A binder for this site on RT0098, a UPF0301 protein from Rickettsia typhi, has to deal with mixed chemistry. The strands present aliphatic and aromatic side chains among small polar ones, while the adjoining loops carry both glutamates and lysines. Covering nonpolar surface is generally favorable, but stripping water from nearby charges has a cost unless they find new partners.

Target sequence: MCDKIFHNLSGKTLVATPYVITKGIYHKSLIYMLSHTEEGAIGLIFNRLVNHVDLKSFFKIKEDKITSQVIVPIYLGGPIEHEKGFFLHSRDYNKNLLLDFHNDLAVSSNLEISEDIAFGQGPKNSLFIVGYTAWKPGQLEEELEKNLWLVMDCNKEFIFADNPENKWHNALKHLGIDEMYFSSQIGNA

Starting nanobody (VHH) sequence: QLQLVESGGGLVQAGGSMRLSCAASRNIEVFAVGWHRQAPGKQRELVAKIWLSSTSYADSVKGRFTISRDNTKNTVYLQMNSLKVEDTAVYYCAARRLATGETYWGQGTQVTVSS

Predicted starting complex, target first:
Amino acid sequence: MCDKIFHNLSGKTLVATPYVITKGIYHKSLIYMLSHTEEGAIGLIFNRLVNHVDLKSFFKIKEDKITSQVIVPIYLGGPIEHEKGFFLHSRDYNKNLLLDFHNDLAVSSNLEISEDIAFGQGPKNSLFIVGYTAWKPGQLEEELEKNLWLVMDCNKEFIFADNPENKWHNALKHLGIDEMYFSSQIGNA
Amino acid sequence: QLQLVESGGGLVQAGGSMRLSCAASRNIEVFAVGWHRQAPGKQRELVAKIWLSSTSYADSVKGRFTISRDNTKNTVYLQMNSLKVEDTAVYYCAARRLATGETYWGQGTQVTVSS
Repeated sequence: MCDKIFHNLSGKTLVATPYVITKGIYHKSLIYMLSHTEEGAIGLIFNRLVNHVDLKSFFKIKEDKITSQVIVPIYLGGPIEHEKGFFLHSRDYNKNLLLDFHNDLAVSSNLEISEDIAFGQGPKNSLFIVGYTAWKPGQLEEELEKNLWLVMDCNKEFIFADNPENKWHNALKHLGIDEMYFSSQIGNA
Repeated sequence: QLQLVESGGGLVQAGGSMRLSCAASRNIEVFAVGWHRQAPGKQRELVAKIWLSSTSYADSVKGRFTISRDNTKNTVYLQMNSLKVEDTAVYYCAARRLATGETYWGQGTQVTVSS
């Protein structure tokens, strides 16, 4: 049996290739990896905009007076527990983090950050994401061997840019890849 | 196959403290892990849960119990302080693999709080 060297992808971004799925939530997706071990992985799709919500209504935030709505885009992070919300955010906010990453990014998933954002005391930048993606043991490694994903480091400027429809294309440009290359490979097979 | 083994239970006086351990046979970082308890004649209830660094507690134990994990030892802990007779129960460790929804249970450890 050949032992495989494990490469932890926590804090990296996966960039979907056309081999992943031709449609659905993973098609042309970018996934920010939260955790990656020999027992599986967890990640958040961060470019799949699905709605806008009023944070105060969504989290049932109590207030003494009716104030202006705080409307934010809501992203679908994956098919699992879509009622569970996450904020992928800048590290200028550091209260009760779920995860803290080396590249000035963090994830939080609690009522406190939602209240802080709603009242103007949250992180400078954030994405509100519901649901997540998870992989079984060995599944992500097999998918990487089959070239379903490319791996990329993303800075906060890339992640928080207000361009969800273009973000996948921009990721390929960053990697030096022409998206038409994938169409030619699939069409000419 | 994930196996969970609880330890640290026993007899303790009311007002005392006790630490339970749940040793896992594999890395549990990508699992949601919880402590449940079942008192005689009652339904099993979730007491505390940890997922990554996020923790939550049943109202009856908030401020007295603390869940934590050490991924390098594949172990989840439940620190129980200010114990009450009502905390008497069999305590079970449970881990849910998020990718499949499959839940693995330990065999339980008895905690008895005497007045």

All structures and outcomes here were computed by a structure prediction model, not measured, and real binding may differ. Each variant was compared with the parent sequence, meaning the best design up to that point. Residues are numbered sequentially along each chain, not by an antibody scheme.

## A99M

Replacing Ala99 in CDR3 with methionine decreased predicted affinity. Neither the starting nanobody nor this variant could be placed reliably on the target, so no particular contact could be blamed for the cost of the longer, flexible side chain. Alanine was kept.

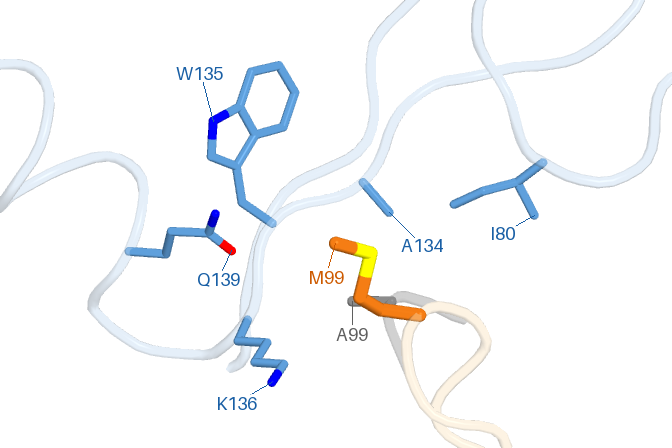
A99M, with the old side chain in gray, the new one in orange, and target residues Ile80, Ala134, Trp135, Lys136 and Gln139 in blue. Each close-up shows one of several predicted models, with close polar atoms joined by dashes; the discussion ignores those that don't recur across predictions.

## V30W

Tryptophan in place of Val30 in CDR1 was predicted to be damaging. The change exchanged a compact, branched side chain for a bulky double ring, but the binding mode remained uncertain and offered no structural explanation. Valine stayed.

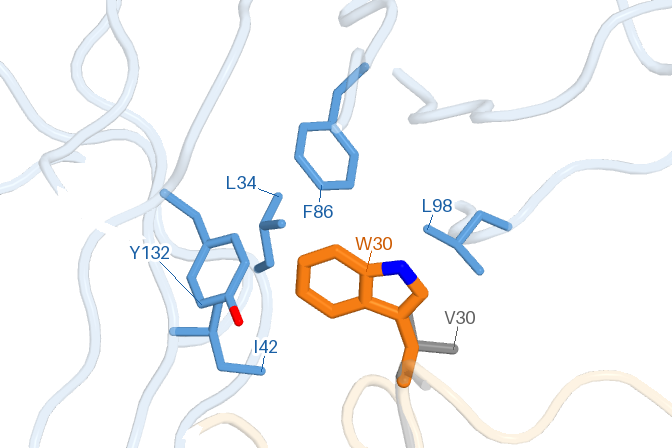
V30W, with the old binder laid onto the new pose, near target Leu34, Ile42, Phe86, Leu98 and Tyr132.

## A32D

Changing Ala32 in CDR1 to aspartate increased predicted affinity greatly. The nanobody now adopted a well-defined pose, in which Asp32 lay close to target Glu81. Two neighboring carboxylates would ordinarily repel, so this contact did not explain the gain. A short polar group may have suited the charged surroundings better than a methyl group did. A32D was carried forward.

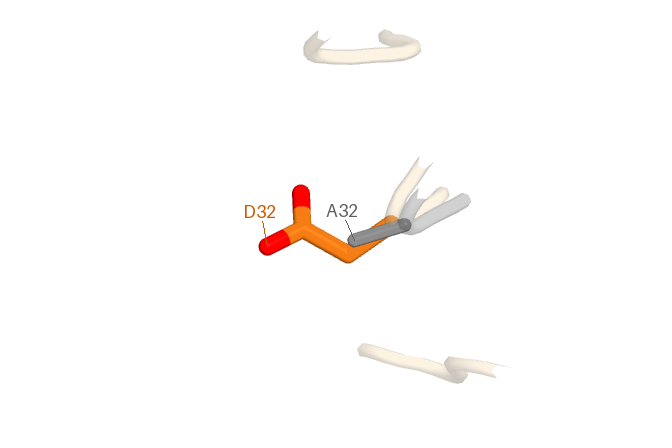
A32D, with no target residue near enough to be drawn.

## L98A

The modelled interface improved when the binder's Leu98, in CDR3, was shortened to alanine. Leucine had rested against target Ile42 and Tyr132, whereas alanine reached only Tyr132. Binder Trp51 also gained contact with Tyr132 and left the target's own Leu98, while binder Val30 lost target Ala41.

One reading is that the leucine had crowded this patch, and that trimming it let CDR2 settle against the tyrosine. The parent sequence became A32D+L98A.

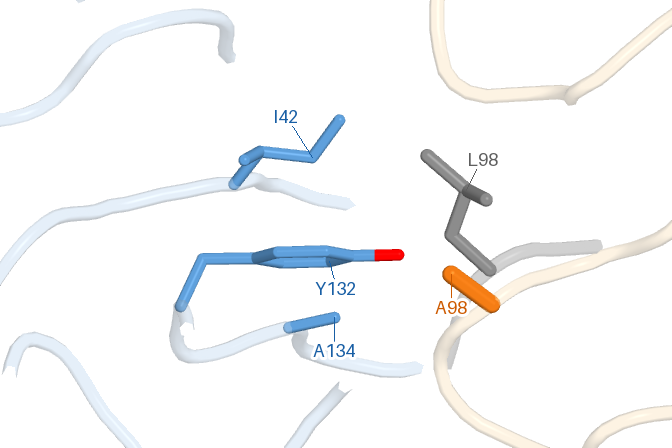
L98A beside target Ile42, Tyr132 and Ala134.

## V30M

With methionine at position 30 of CDR1, the modelled interaction got much weaker. Val30 had fitted against target Glu39, Gly40 and Ile42. Methionine kept these and added Ser35, Thr37 and Ala41, and a salt bridge appeared between binder Lys49 and target Glu81.

However, binder Asn27 and Glu29 both lost target Thr37, and binder Phe31 lost Glu39. The longer side chain probably made its own contacts by displacing the rest of the loop. The change was not adopted.

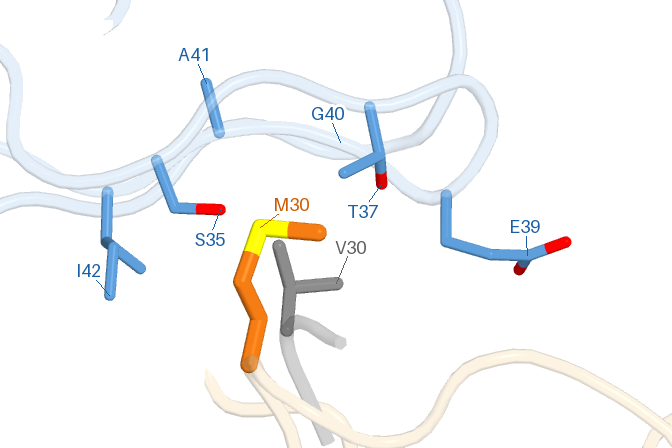
V30M against target Ser35, Thr37, Glu39, Gly40, Ala41 and Ile42.

## V30L

Leucine at the same position was expected to reduce affinity sharply. It touched target Gly40, Ala41 and Ile42 but gave up valine's contact with Glu39. Binder Asn27 and Glu29 again came away from Thr37, and binder Ser53 lost a hydrogen bond to the backbone of target Leu97.

Leucine branches one carbon farther from the backbone than valine, which may have kept CDR1 from lying close to the strand. Val30 was retained.

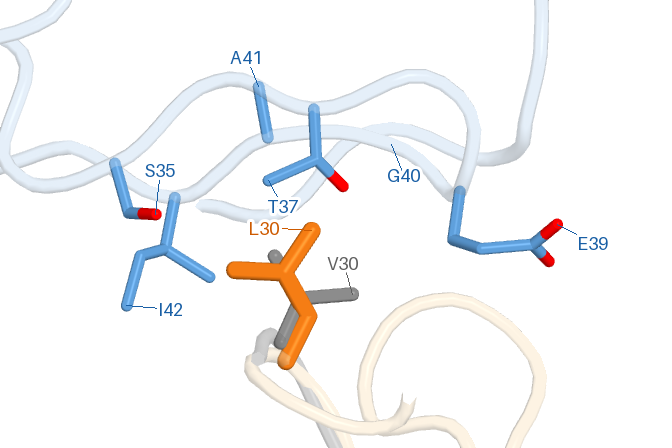
V30L with target Ser35, Thr37 and the stretch from Glu39 to Ile42.

## W51F

Exchanging Trp51 in CDR2 for phenylalanine was predicted to be advantageous. Both rings contacted target Ile42 and Tyr132, but the smaller one lay against Lys84 instead of Phe86. New packing also formed between binder Glu29 and target Ser35, binder Val30 and target Ala41, and binder Ser53 and target Leu98, although Ser53 lost its hydrogen bond to the target's Leu97 backbone.

A single ring seemed to preserve the hydrophobic contact while letting CDR1 and CDR2 sit closer. The parent sequence became A32D+L98A+W51F.

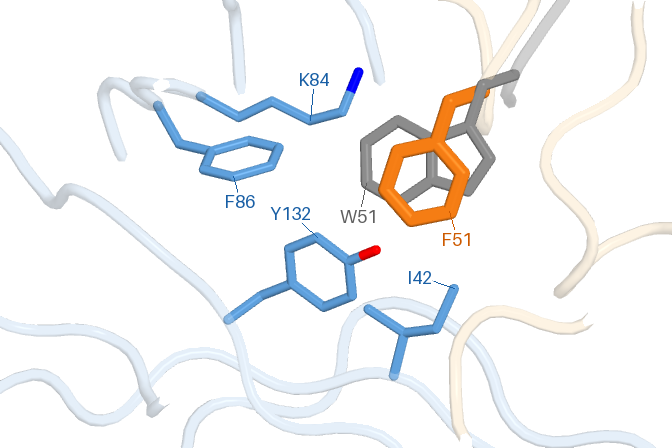
W51F among target Ile42, Lys84, Phe86 and Tyr132.

## R97K

Predicted affinity decreased steeply when Arg97 in CDR3 became lysine. Arginine had formed a salt bridge with target Glu39, donated a hydrogen bond to that residue's backbone and leaned on Pro137. With lysine, the model no longer found a dependable pose.

Because the charge was unchanged, the result pointed to arginine's reach and its flat guanidinium group, which can donate hydrogen bonds in several directions. Arginine stayed.

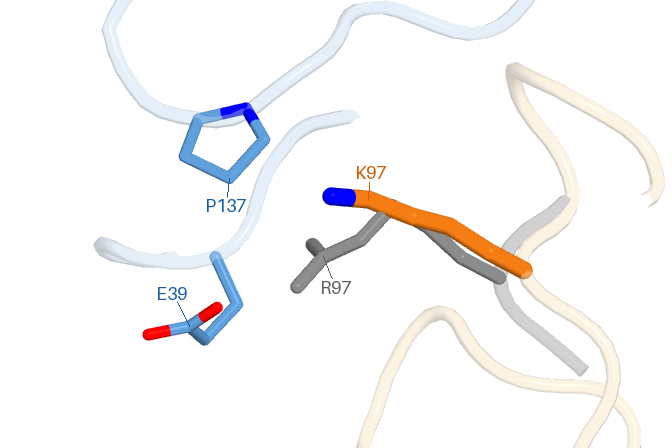
R97K next to target Glu39 and Pro137.

## F51I

Isoleucine in place of Phe51 in CDR2 made the modelled interaction weaker. It held on to target Ile42 and Tyr132 but did not reach Lys84. Binder Leu52 shifted from target Leu98 to Leu34 and Ile42, and a new salt bridge from binder Lys49 to target Glu81 did not compensate.

Together with the tryptophan result, this suggested a preference for a flat ring of moderate size. Phe51 was kept.

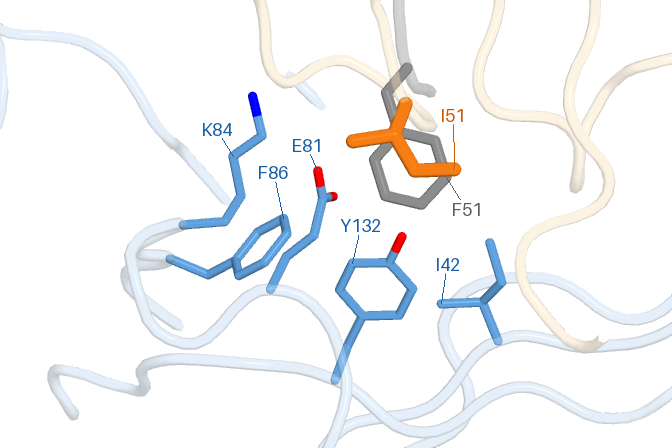
F51I surrounded by target Ile42, Glu81, Lys84, Phe86 and Tyr132.

## D32W

Substituting tryptophan for Asp32 in CDR1 was predicted to be highly damaging. The change removed the like-charge pairing with target Glu81, and the indole hydrogen-bonded to Glu81 and Tyr132 while lying against Glu81 and Lys84.

Those contacts looked favorable, but binder Phe51 lost its hold on Lys84. The large ring may have competed for that space or shielded charged groups from water. Aspartate remained in the parent sequence.

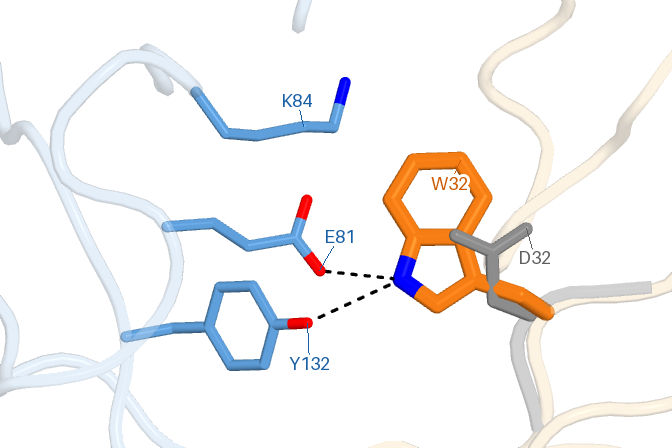
D32W with target Glu81, Lys84 and Tyr132.

## R96E

Reversing the charge of Arg96 in CDR3 with glutamate was expected to reduce affinity. Arginine had only grazed target Glu81, and glutamate made no lasting contact at all. Elsewhere, binder Asn27 lost target Thr37 and binder Phe51 lost target Lys84.

Electrostatic effects extend beyond direct contact, so Arg96 may have helped offset the negative charge around Glu81. It was retained.

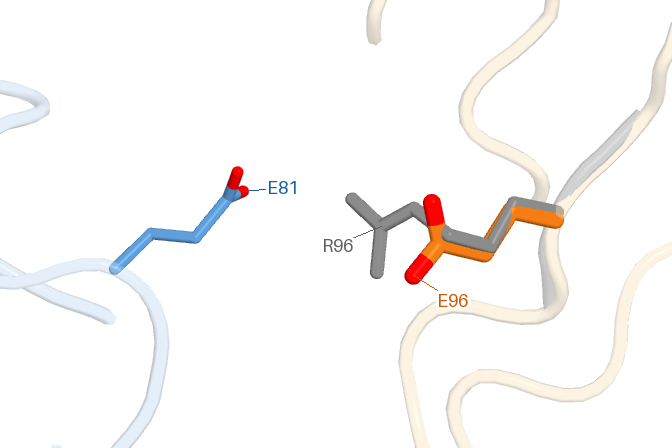
R96E near target Glu81.

## L52F

Phenylalanine at position 52 of CDR2 left predicted affinity essentially unchanged. Leu52 had touched only target Leu98, while the ring also reached Leu34, Ser35, Ile42 and Leu99. Binder Asp32 gained a salt bridge with target Lys84.

Against that, binder Arg26 lost its salt bridge to target Glu39, and binder Ser53 lost both its packing and its hydrogen bond with target Leu98. Gains and losses apparently cancelled, and leucine stayed.

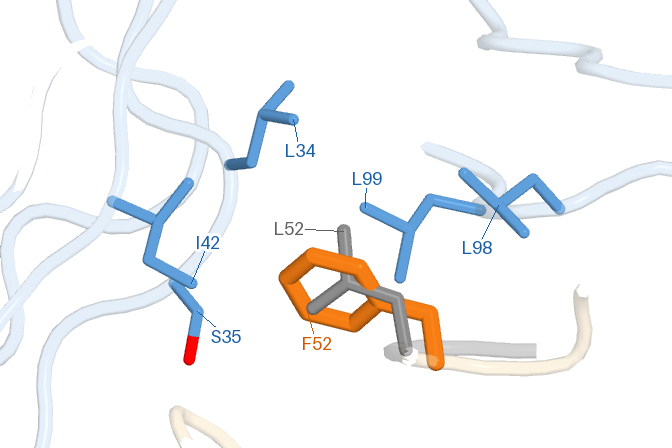
L52F facing target Leu34, Ser35, Ile42, Leu98 and Leu99.

## S53Y

The modelled interface deteriorated when Ser53 in CDR2 became tyrosine. Serine had sat against target Leu98 and hydrogen-bonded to its backbone. Tyrosine covered target Leu98 and Leu99 but made no such bond, and binder Leu52 moved from Leu98 to Leu34.

The added nonpolar contact was probably a poor trade for a short, well-placed hydrogen bond. The change was dropped.

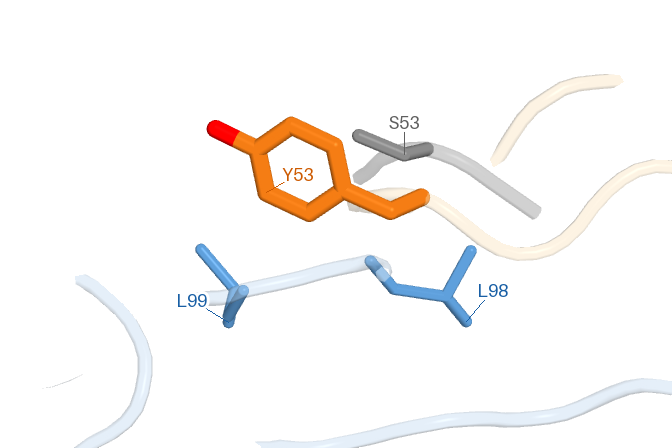
S53Y alongside target Leu98 and Leu99.

## R26E

Turning Arg26 in CDR1 into glutamate decreased predicted affinity. Both side chains lay against target Glu39, but the change replaced a salt bridge with two adjacent negative charges, the likeliest cause of the decline. Binder Ser53 also lost its contacts with target Leu98. Arg26 was kept.

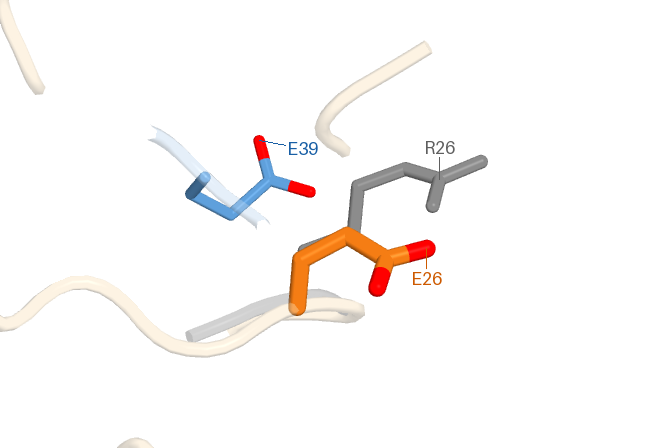
R26E beside target Glu39.

## R97N

Asparagine in place of Arg97 in CDR3 made the modelled interaction far weaker. The hydrogen bond to the backbone of target Glu39 survived, but the short, neutral amide lost the salt bridge and the contact with Pro137. A new salt bridge between binder Asp32 and target Lys84 did not make up for them.

Lysine had kept the charge and asparagine the hydrogen bond, yet neither sufficed. The position appeared to need arginine's combination of charge, shape and length, and the parent sequence stood.

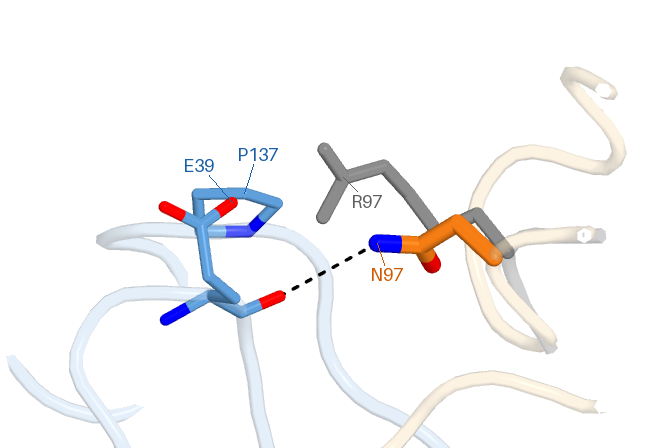
R97N with target Glu39 and Pro137.

## L52T

Threonine in place of Leu52 in CDR2 was predicted to be tolerated, with no clear gain or loss. It contacted target Leu34 and Ile42 instead of Leu98. Binder Ser53 also left Leu98, settling against target Val107 and Ser108 and hydrogen-bonding to Ser109, while binder Phe51 lost target Lys84.

This part of CDR2 seemed to have several comparable ways of meeting the target. The change was not carried forward.

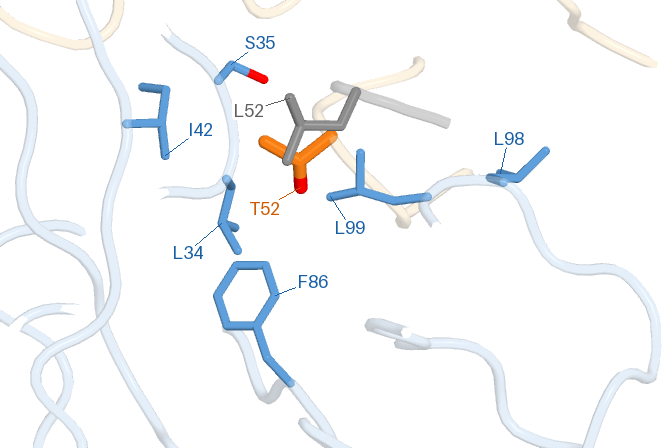
L52T among target Leu34, Ser35, Ile42, Phe86, Leu98 and Leu99.

## A99Y

Changing Ala99 in CDR3 to tyrosine was expected to reduce affinity severely. Alanine had nestled against target Ala134, Trp135 and Lys136, whereas the tyrosine variant could not be positioned with any certainty. Since methionine had also been unfavorable in the starting sequence, there was probably little room here for more than a methyl group. Alanine stayed.

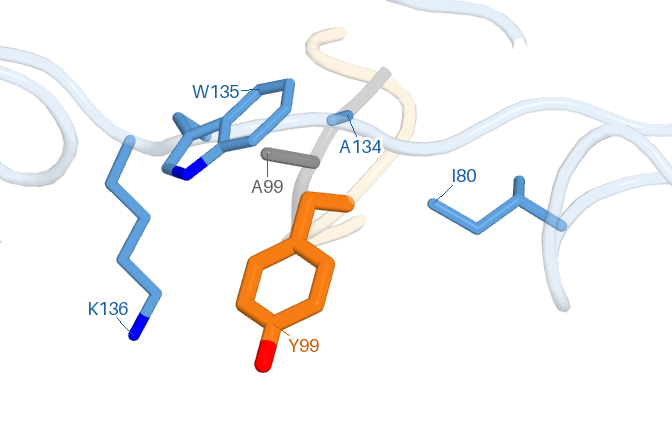
A99Y near target Ile80, Ala134, Trp135 and Lys136.

## V30I

With isoleucine at position 30 of CDR1, predicted affinity stayed about the same. It made the same contacts as valine, with target Glu39, Gly40, Ala41 and Ile42. Binder Glu29 lost packing with target Ser35, and binder Ser53 with target Leu98, but CDR1 kept its hold on Thr37.

Isoleucine and valine both branch at the beta carbon, unlike leucine, methionine and tryptophan, so that shape was plausibly what mattered. Valine was retained.

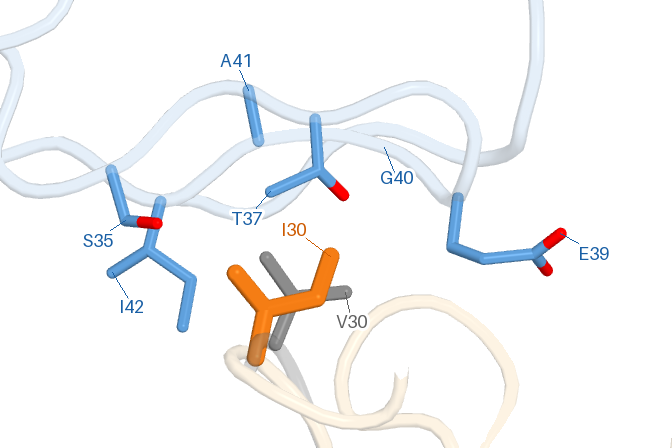
V30I against target Ser35, Thr37, Glu39, Gly40, Ala41 and Ile42.

## The resulting design

The best design was A32D+L98A+W51F, which had a confidently modelled interface and far higher predicted affinity than the start.

Final sequence: QLQLVESGGGLVQAGGSMRLSCAASRNIEVFDVGWHRQAPGKQRELVAKIFLSSTSYADSVKGRFTISRDNTKNTVYLQMNSLKVEDTAVYYCAARRAATGETYWGQGTQVTVSS

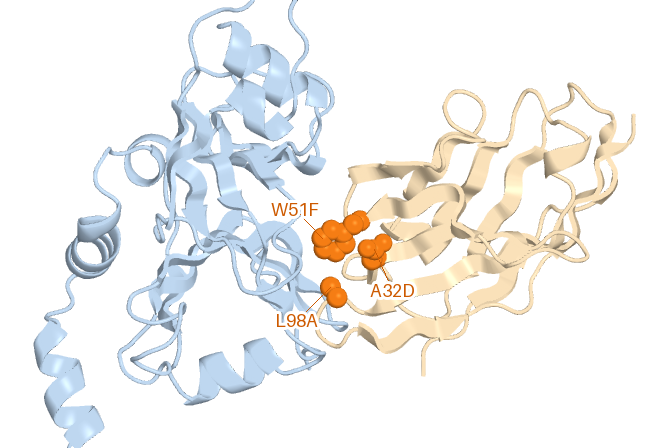
The whole final complex, with the target in pale blue, the binder in pale orange and the side chains that differ from the start as orange spheres.

## What the target wants from a binder

The predictions favored positive charge around target Glu39, supplied by binder Arg26 and by Arg97, which neither lysine nor asparagine could replace. They also favored closely fitted nonpolar side chains: a beta-branched residue at binder position 30 against target Glu39 to Ile42, phenylalanine at 51 among Ile42, Lys84 and Tyr132, and alanines at 98 and 99 against Tyr132 and Ala134 to Lys136.

Aspartate was strongly preferred to alanine or tryptophan at binder position 32, although its contacts did not show why. Serine suited position 53, where it bonded to the target backbone, while position 52 accepted leucine, phenylalanine or threonine.

The changes to avoid, by these predictions, were glutamate at binder positions 26 or 96, leucine or methionine at 30, and bulky side chains at 30, 32, 53, 98 or 99, even where they touched more of the target.